Designing a minibinder against a molybdopterin synthase sulfur carrier subunit

The target is the molybdopterin synthase sulfur carrier subunit of a Thermanaeromonas species.

Target sequence: MEVKVSTILDLAQFLGTSELTVSVPAKATVMNVLEAVRELTGRDVREKIIAPETGDLKSFIRVFVEGRDVRFLQGLATPVNPGDTVLILPPAAGG

Starting binder sequence: SERDRRYEELKEDRDNLYKQLLGYIGEYRTSPNPDDPGTRRKFRKIIKFFARSLKELDEMLEEFEQ

The two are predicted to dock like this:
């Protein structure tokens, strides 16, 4: 199934694009989407957003699945559906 | 206790979300082409998602504070 990934700022620079579509298994989670981004781009966005000591998202990173913050769902284990958009937001320096 | 730790985590997350929202508002205000419909749409979506998350956190914190 296909899932859209959207990002901005430093993460878009890291990936070389602000928008991409990845293919994932039928019962995929957010983690599977991040794995597919690495497979497609050769860039491992998990290095930027996951705290290695906990395996959880870093506190200043936000991930939304169809507008819902995954911290209120199942975190990296949150299931995704065909055509969903996963929005990954780094900290913003705009202030 | 575990409940106290959870409460403090929610408060910290709420503060971080608010700061991030302000950061993204600032980023939009300083964007090179804020009138571009695509740029405006993306930032409005981001701000909307942050505002929704803040409302949910406020509701969760309200349950702890009674």
């Amino acid at each position: 199934m296909e899932v859209k990934v959207s990002t901005i700022l430093d993460l878009a620079q890291f990936l070389g694009t602000s928008e991409l579509t990845v293919s994932v298994p039928a019962k995929a989670t957010v983690m599977n989407v991040l794995e597919a981004v690495r497979e497609l781009t050769g860039r491992d966005v998990r290095e930027k957003i996951i705290a290695p000591e906990t395996g959880d998202l870093k506190s200043f990173i936000r991930v939304f699945v169809e507008g819902r913050d995954v911290r209120f769902l199942q975190g990296l284990a949150t299931p995704v559906n065909p055509g969903d958009t996963v929005l990954i937001l780094p900290p913003a320096a705009g202030g | 206790s575990e409940r106290d730790r959870r409460y403090e985590e929610l408060k910290e997350d709420r503060d971080n979300l608010y700061k991030q929202l302000l950061g993204y508002i600032g980023e939009y205000r300083t964007s090179p082409n804020p009138d571009d419909p695509g740029t405006r749409r993306k930032f409005r979506k981001i701000i909307k998602f942050f505002a929704r998350s803040l409302k949910e956190l406020d509701e969760m914190l309200e349950e702890f504070e009674q």

All structures and binding outcomes here are computed predictions, and none comes from an experiment.

1. Problem: What does S53→A, in the binder's second helix, do to the starting design? Solution: Predicted binding is about the same. The serine only grazes target F64, D69 and F72, while alanine rests against F72. This small nonpolar contact brings no clear benefit, and the starting design remains the running best.

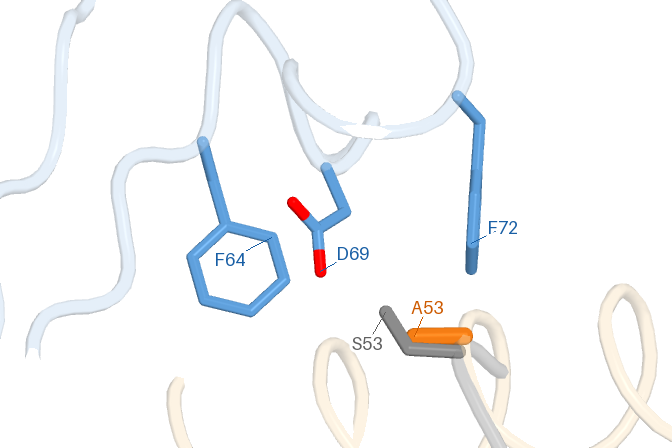
S53→A near target F64, D69 and F72, with the old side chain gray, the new one orange and target residues blue. Throughout, dashed lines are the polar contacts of just the one model drawn; the text follows the consensus of the predictions, so the two can differ.

2. Problem: How does a variant with E27→G in the first helix and S53→N in the second fare? Solution: It is predicted to weaken binding and is dropped. Binder E27 had touched target L9 and G94 and hydrogen-bonded to the G94 backbone. Glycine removes that side chain and can destabilize a helix, but the variant has no reliable modelled pose, so neither mutation can be singled out.

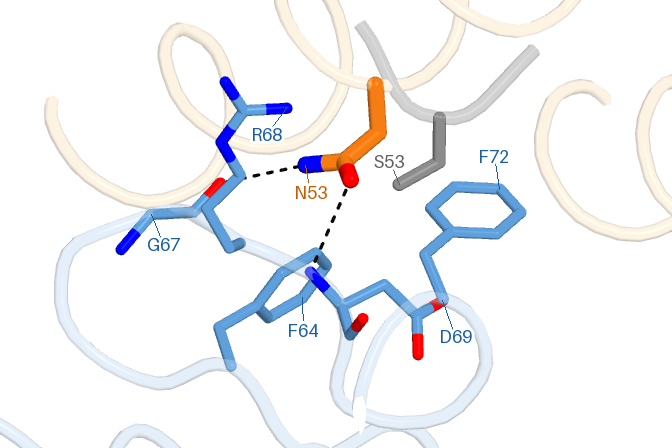
S53→N with target F64, G67, R68, D69 and F72.

3. Problem: What follows from F50→E and M60→F, both in the second helix? Solution: The modelled interaction hardly changes, so the running best stays. Binder F50 lay against target R62 and L89, whereas glutamate meets F64 and L89, presumably through its nonpolar stem. Position 60 contacts target F72 with either side chain, and binder S53 gains a hydrogen bond to target D69. In this combination, the ring at position 50 appears dispensable.

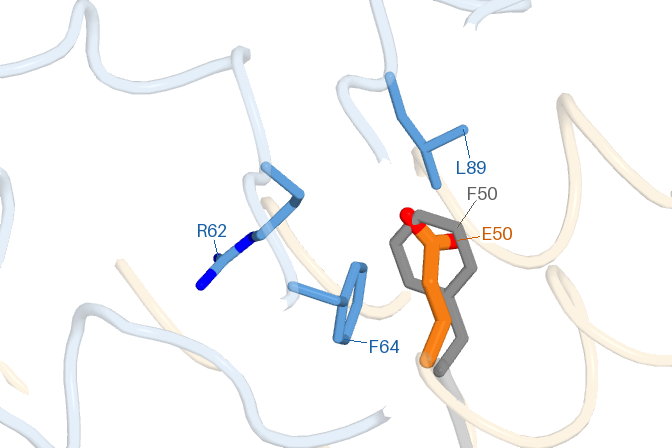
F50→E with target R62, F64 and L89.

4. Problem: What happens when the second helix takes the larger side chains of K42→R and F49→W? Solution: The modelled interaction gets weaker, and the variant is discarded. Binder K42 hydrogen-bonded to target S6 and the T7 backbone and formed a salt bridge with E19; arginine merely leans on S18. Tryptophan keeps the contacts of F49 with target F64, G67 and L87 and adds E66 and T85. The lost polar bonds may outweigh the wider contact, though the mutations are not separated.

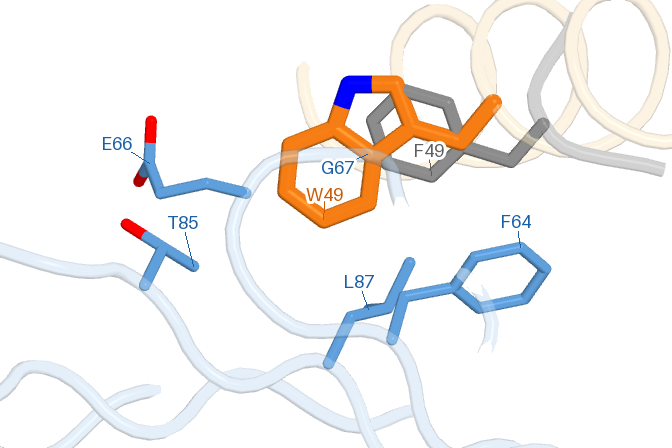
F49→W with target F64, E66, G67, T85 and L87.

5. Problem: How does the binder respond to F43→H together with F50→L? Solution: Predicted binding stays roughly level, and neither mutation is kept. Histidine loses the contact F43 made with target I8, although binder K42 now reaches that residue. Leucine at position 50 trades target R62 for F64 and retains L89, so a smaller hydrophobic side chain seems able to occupy this spot.

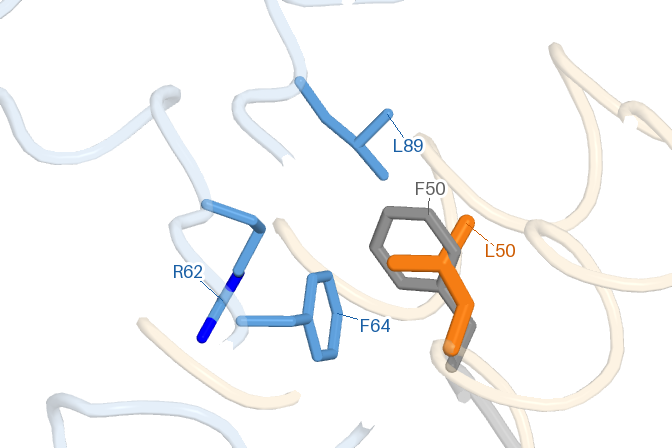
F50→L with target R62, F64 and L89.

6. Problem: What is the effect of F49→I alone? Solution: It is predicted to weaken binding, leaving the running best in place. The phenylalanine covered target F64, G67 and L87. With isoleucine, no dependable pose emerges, so the new contacts are unknown. Being hydrophobic is apparently not sufficient at this position.

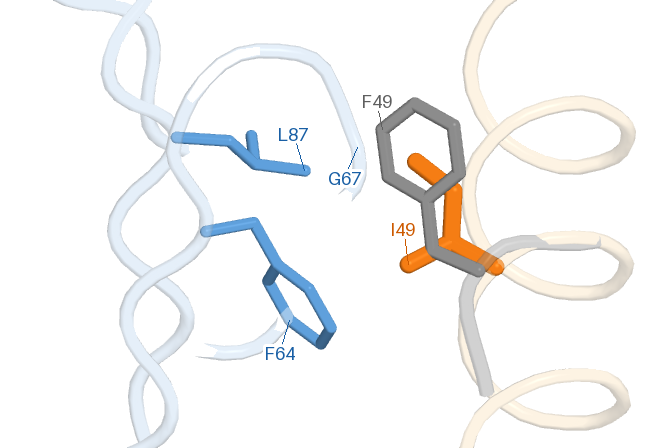
F49→I with target F64, G67 and L87.

7. Problem: What does L57→Y, farther along the second helix, do? Solution: It makes little difference to predicted binding and is not adopted. Leucine and tyrosine both sit against target F72. There seems to be room for an aromatic ring, but no evident reward for supplying one.

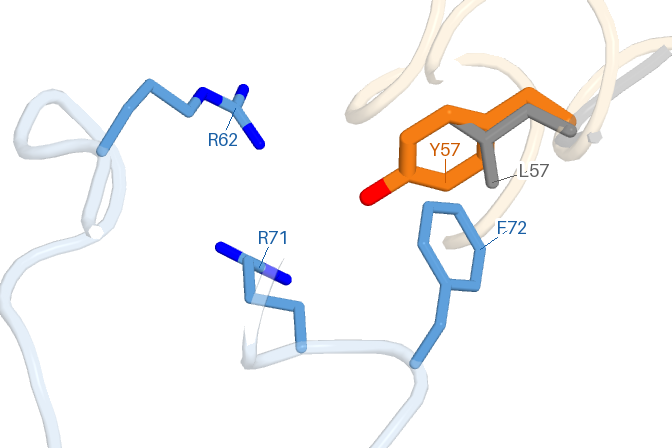
L57→Y with target R62, R71 and F72.

8. Problem: What comes of the neighboring mutations F49→L and F50→L? Solution: The pair is predicted to strengthen binding greatly and becomes the running best. Binder L49 keeps target F64 and G67 but releases L87, while L50 adds F64 to the R62 and L89 contacts. Binder Q20 exchanges its hydrogen bond to target R62 for one to the P90 backbone, binder G23 bonds backbone to backbone with target G94, and binder K42 touches target I8. The leucines may let the helices settle more closely onto the target. F50→L was neutral alongside F43→H, which hints at a role for L49, but neither leucine is tested alone.

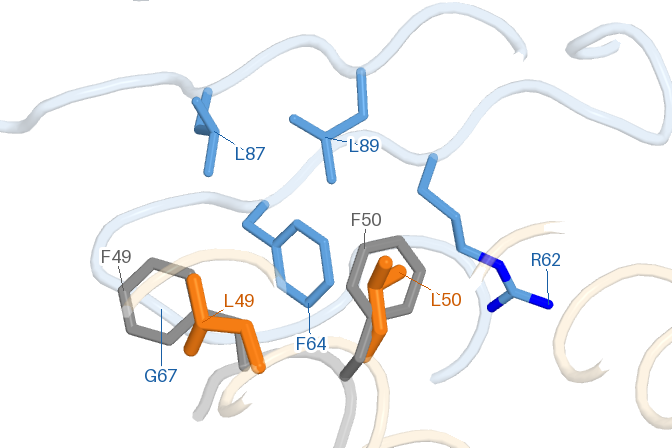
F49→L and F50→L with target R62, F64, G67, L87 and L89.

9. Problem: With both leucines carried forward, what does removing a charge through E27→Q do? Solution: The modelled interaction is essentially unchanged, and E27 stays. In the running best, this glutamate only brushes target L9 and the tail from A92 to G95. Glutamine touches A92 and hydrogen-bonds to its backbone, but the bond between binder G23 and target G94 disappears. The gain and loss may cancel.

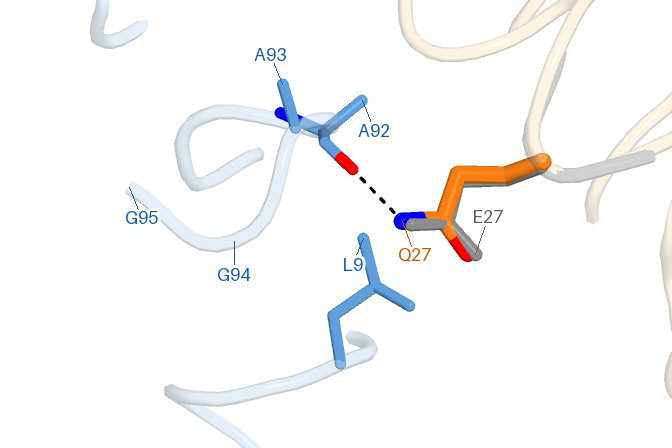
E27→Q with target L9, A92, A93, G94 and G95.

10. Problem: How do D13→L in the first helix and L57→V in the second affect the running best? Solution: The modelled interaction gets much weaker, and both are rejected. Binder D13 formed salt bridges with target R62 and R71, which leucine cannot do; it contacts F72 instead. Valine still reaches F72, but binder S53 loses its hydrogen bond to target D69. Leaving the arginines without their acidic partner is a plausible cause, although the shorter valine may contribute.

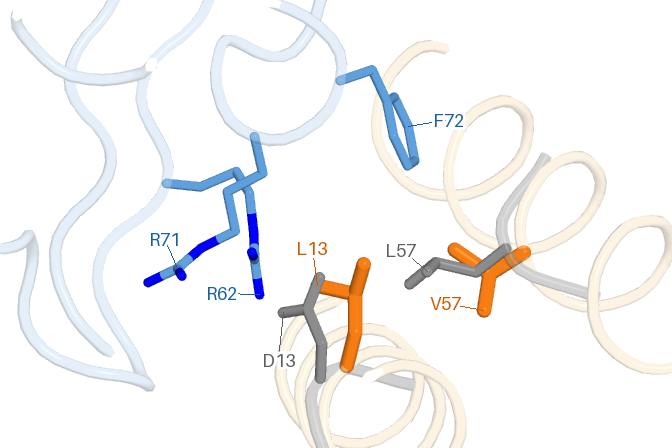
D13→L and L57→V with target R62, R71 and F72.

11. Problem: What results from L17→I and I46→V, one in each helix? Solution: These mutations are predicted to weaken binding sharply and are not retained. Position 17 still meets target R62, but valine at 46 holds only L89, where isoleucine also reached I8. Binder D13 loses its salt bridge to target R71, and binder L50 parts from target R62. Even modest changes in shape appear able to disturb the fit some distance away.

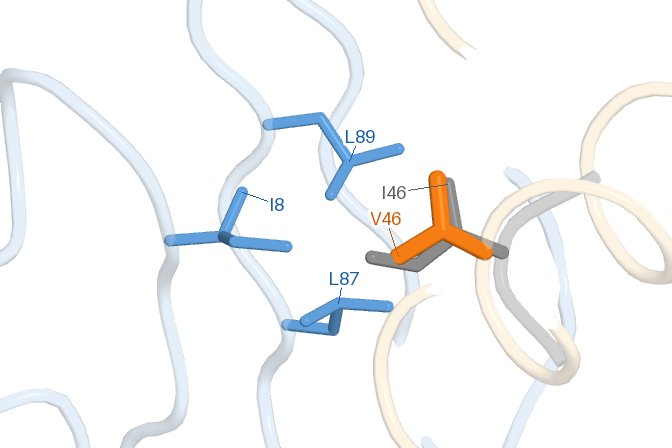
I46→V with target I8, L87 and L89.

12. Problem: What happens with L49→A and L50→D? Solution: Predicted binding becomes far weaker, so the leucines stay. Alanine keeps target F64 but loses G67, and aspartate scarcely reaches R62, F64 or L89. The salt bridge between binder K42 and target E19 also goes. The pair probably leaves this largely nonpolar patch poorly covered. Charge alone may not explain the result, since the longer glutamate was tolerated at position 50 in variant 3.

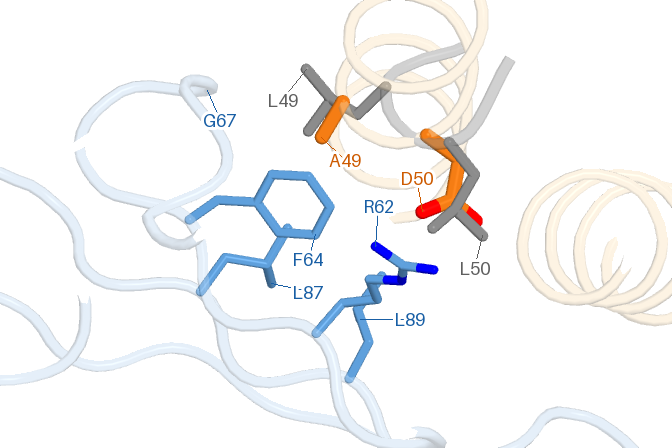
L49→A and L50→D with target R62, F64, G67, L87 and L89.

13. Problem: How does a variant combining L17→F with R52→N fare? Solution: It is predicted to weaken binding substantially and is set aside. Phenylalanine lies against target R62 as leucine did. Binder R52 only skimmed target G67, and asparagine makes no lasting contact. Binder L50 loses target R62, and binder S53 loses target F72. The bulkier ring may shift the helices, but these contacts do not fully explain so large a decline.

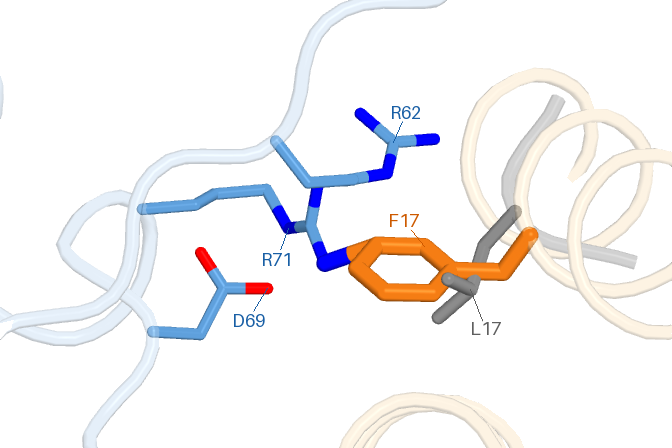
L17→F with target R62, D69 and R71.

14. Problem: What does N16→H in the first helix do by itself? Solution: The modelled interaction gets stronger, making this variant the running best. Asparagine touched only target F60, while histidine spans S59 and F60. Binder Q20 gains contacts with target F60 and P91 and a hydrogen bond to the A92 backbone, though the bond from binder G23 to target G94 is lost. The flat ring probably covers this loop better and helps seat the glutamine a helical turn away.

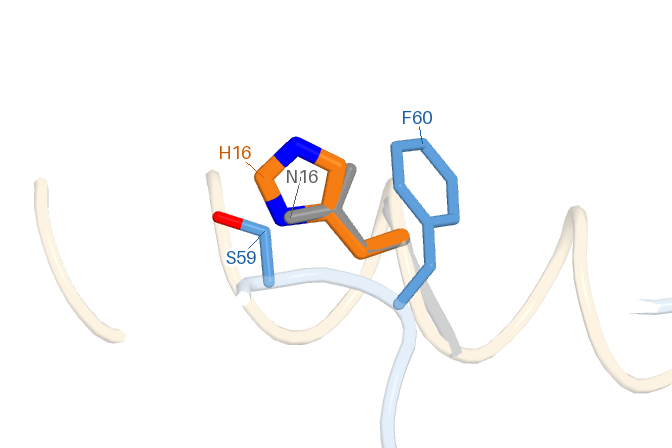
N16→H with target S59 and F60.

15. Problem: With H16 now included, what follows from P37→K and K42→R in the second helix? Solution: The pair is predicted to weaken binding, so the running best is unchanged. Neither residue at position 37 contacts the target steadily. Arginine at 42 still hydrogen-bonds to target S6, T7 and S18, but gives up the lysine's I8 contact and E19 salt bridge. Binder Q20 also loses its recent gains. As in variant 4, arginine seems a poor stand-in for lysine, though removing the proline could affect the helix itself.

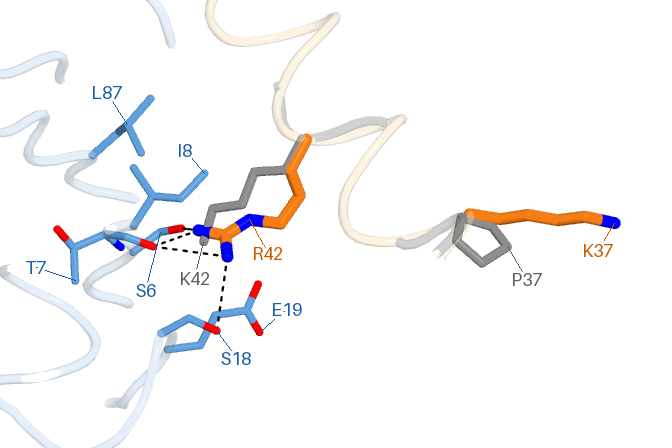
K42→R and P37→K, with target S6, T7, I8, S18, E19 and L87.

16. Problem: What is the effect of swapping one isomer for another with L49→I? Solution: The modelled interaction gets much weaker, and leucine is retained. Isoleucine keeps target F64 but loses G67. Across the interface, binder K19 leaves target F60, and binder Q20 leaves target P91 and A92. Isoleucine branches closer to the backbone, a shape that probably suits this site poorly, consistent with variant 6.

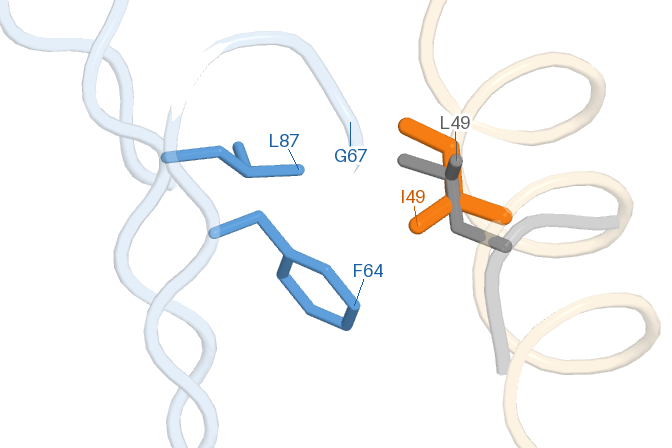
L49→I with target F64, G67 and L87.

17. Problem: How does the binder respond to F43→Y and L57→I? Solution: Predicted binding weakens, and neither is carried forward. Tyrosine still meets target I8, and isoleucine still meets target F72. Binder E27 trades its contact with target L9 for a hydrogen bond to the G94 backbone, while binder Q20 loses target P91 and A92. The contacts at the mutated positions do not reveal which change is responsible.

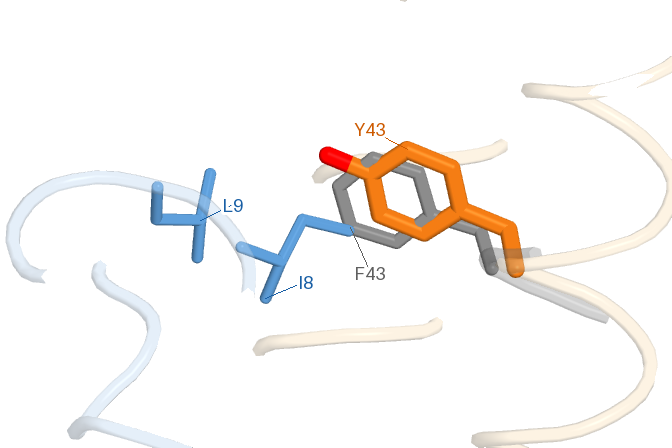
F43→Y with target I8 and L9.

18. Problem: What comes of G23→F in the first helix with K42→M in the second? Solution: The variant is predicted to weaken binding considerably and is dropped. Phenylalanine reaches target L9 and A92, where glycine made only glancing contact with A92 and A93. Methionine keeps target I8 but cannot reproduce the lysine's hydrogen bonds or its salt bridge with E19. Binder H16 also loses target S59, and binder Q20 loses target P91 and A92. Missing polar bonds, crowding by the new ring, or both could be responsible.

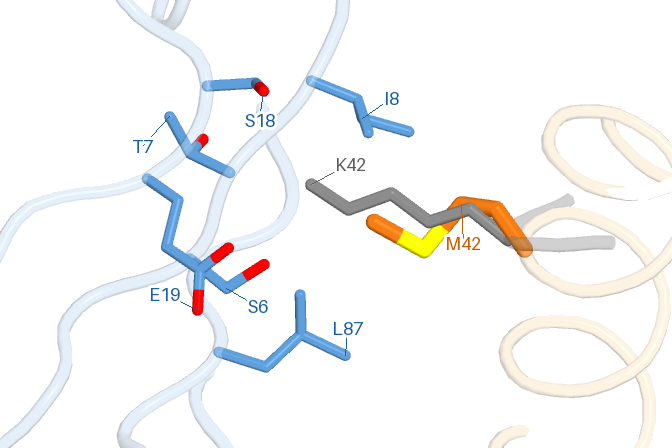
K42→M with target S6, T7, I8, S18, E19 and L87.

The overall best is variant 14, which carries N16→H, F49→L and F50→L. It has a confidently modelled interface and is predicted to bind far more strongly than the starting design.

Final binder sequence: SERDRRYEELKEDRDHLYKQLLGYIGEYRTSPNPDDPGTRRKFRKIIKLLARSLKELDEMLEEFEQ

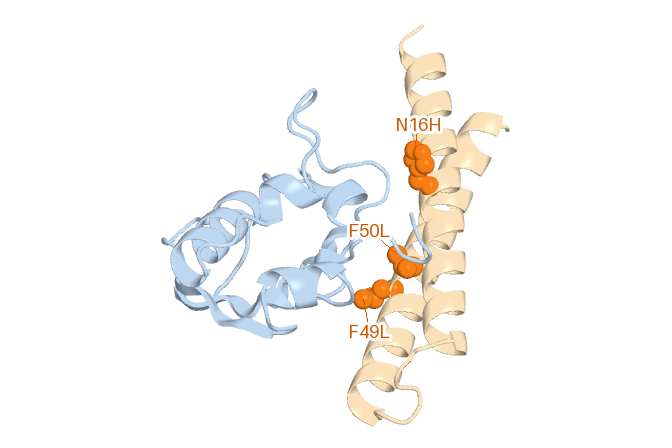
The final complex, with the target pale blue, the binder pale orange and side chains that differ from the start as orange spheres.

For this target, the predictions favor a closely fitted hydrophobic center: binder L49 and L50 over target F64, and binder I46 against target I8 and L89. Binder Y24 and F43 also cover I8, while L57 and M60 meet target F72, although those contacts are less clearly tied to outcomes.

Around that center, the predictions favor an acidic binder D13 facing target R62 and R71, with L17 alongside, and binder K42 bonding to target S6, T7, S18 and E19. A histidine at binder position 16 suits target S59 and F60, with binder Q20 hydrogen-bonding to the backbones of target F60 and A92.

The clearest thing to avoid is isoleucine at position 49. Replacing D13, L17, K42 or I46, or shrinking both central leucines, also accompanies weaker predicted binding, though only in paired mutations. Throughout, the models appear to reward side chains that preserve the fit of both helices more than those that simply add local contact.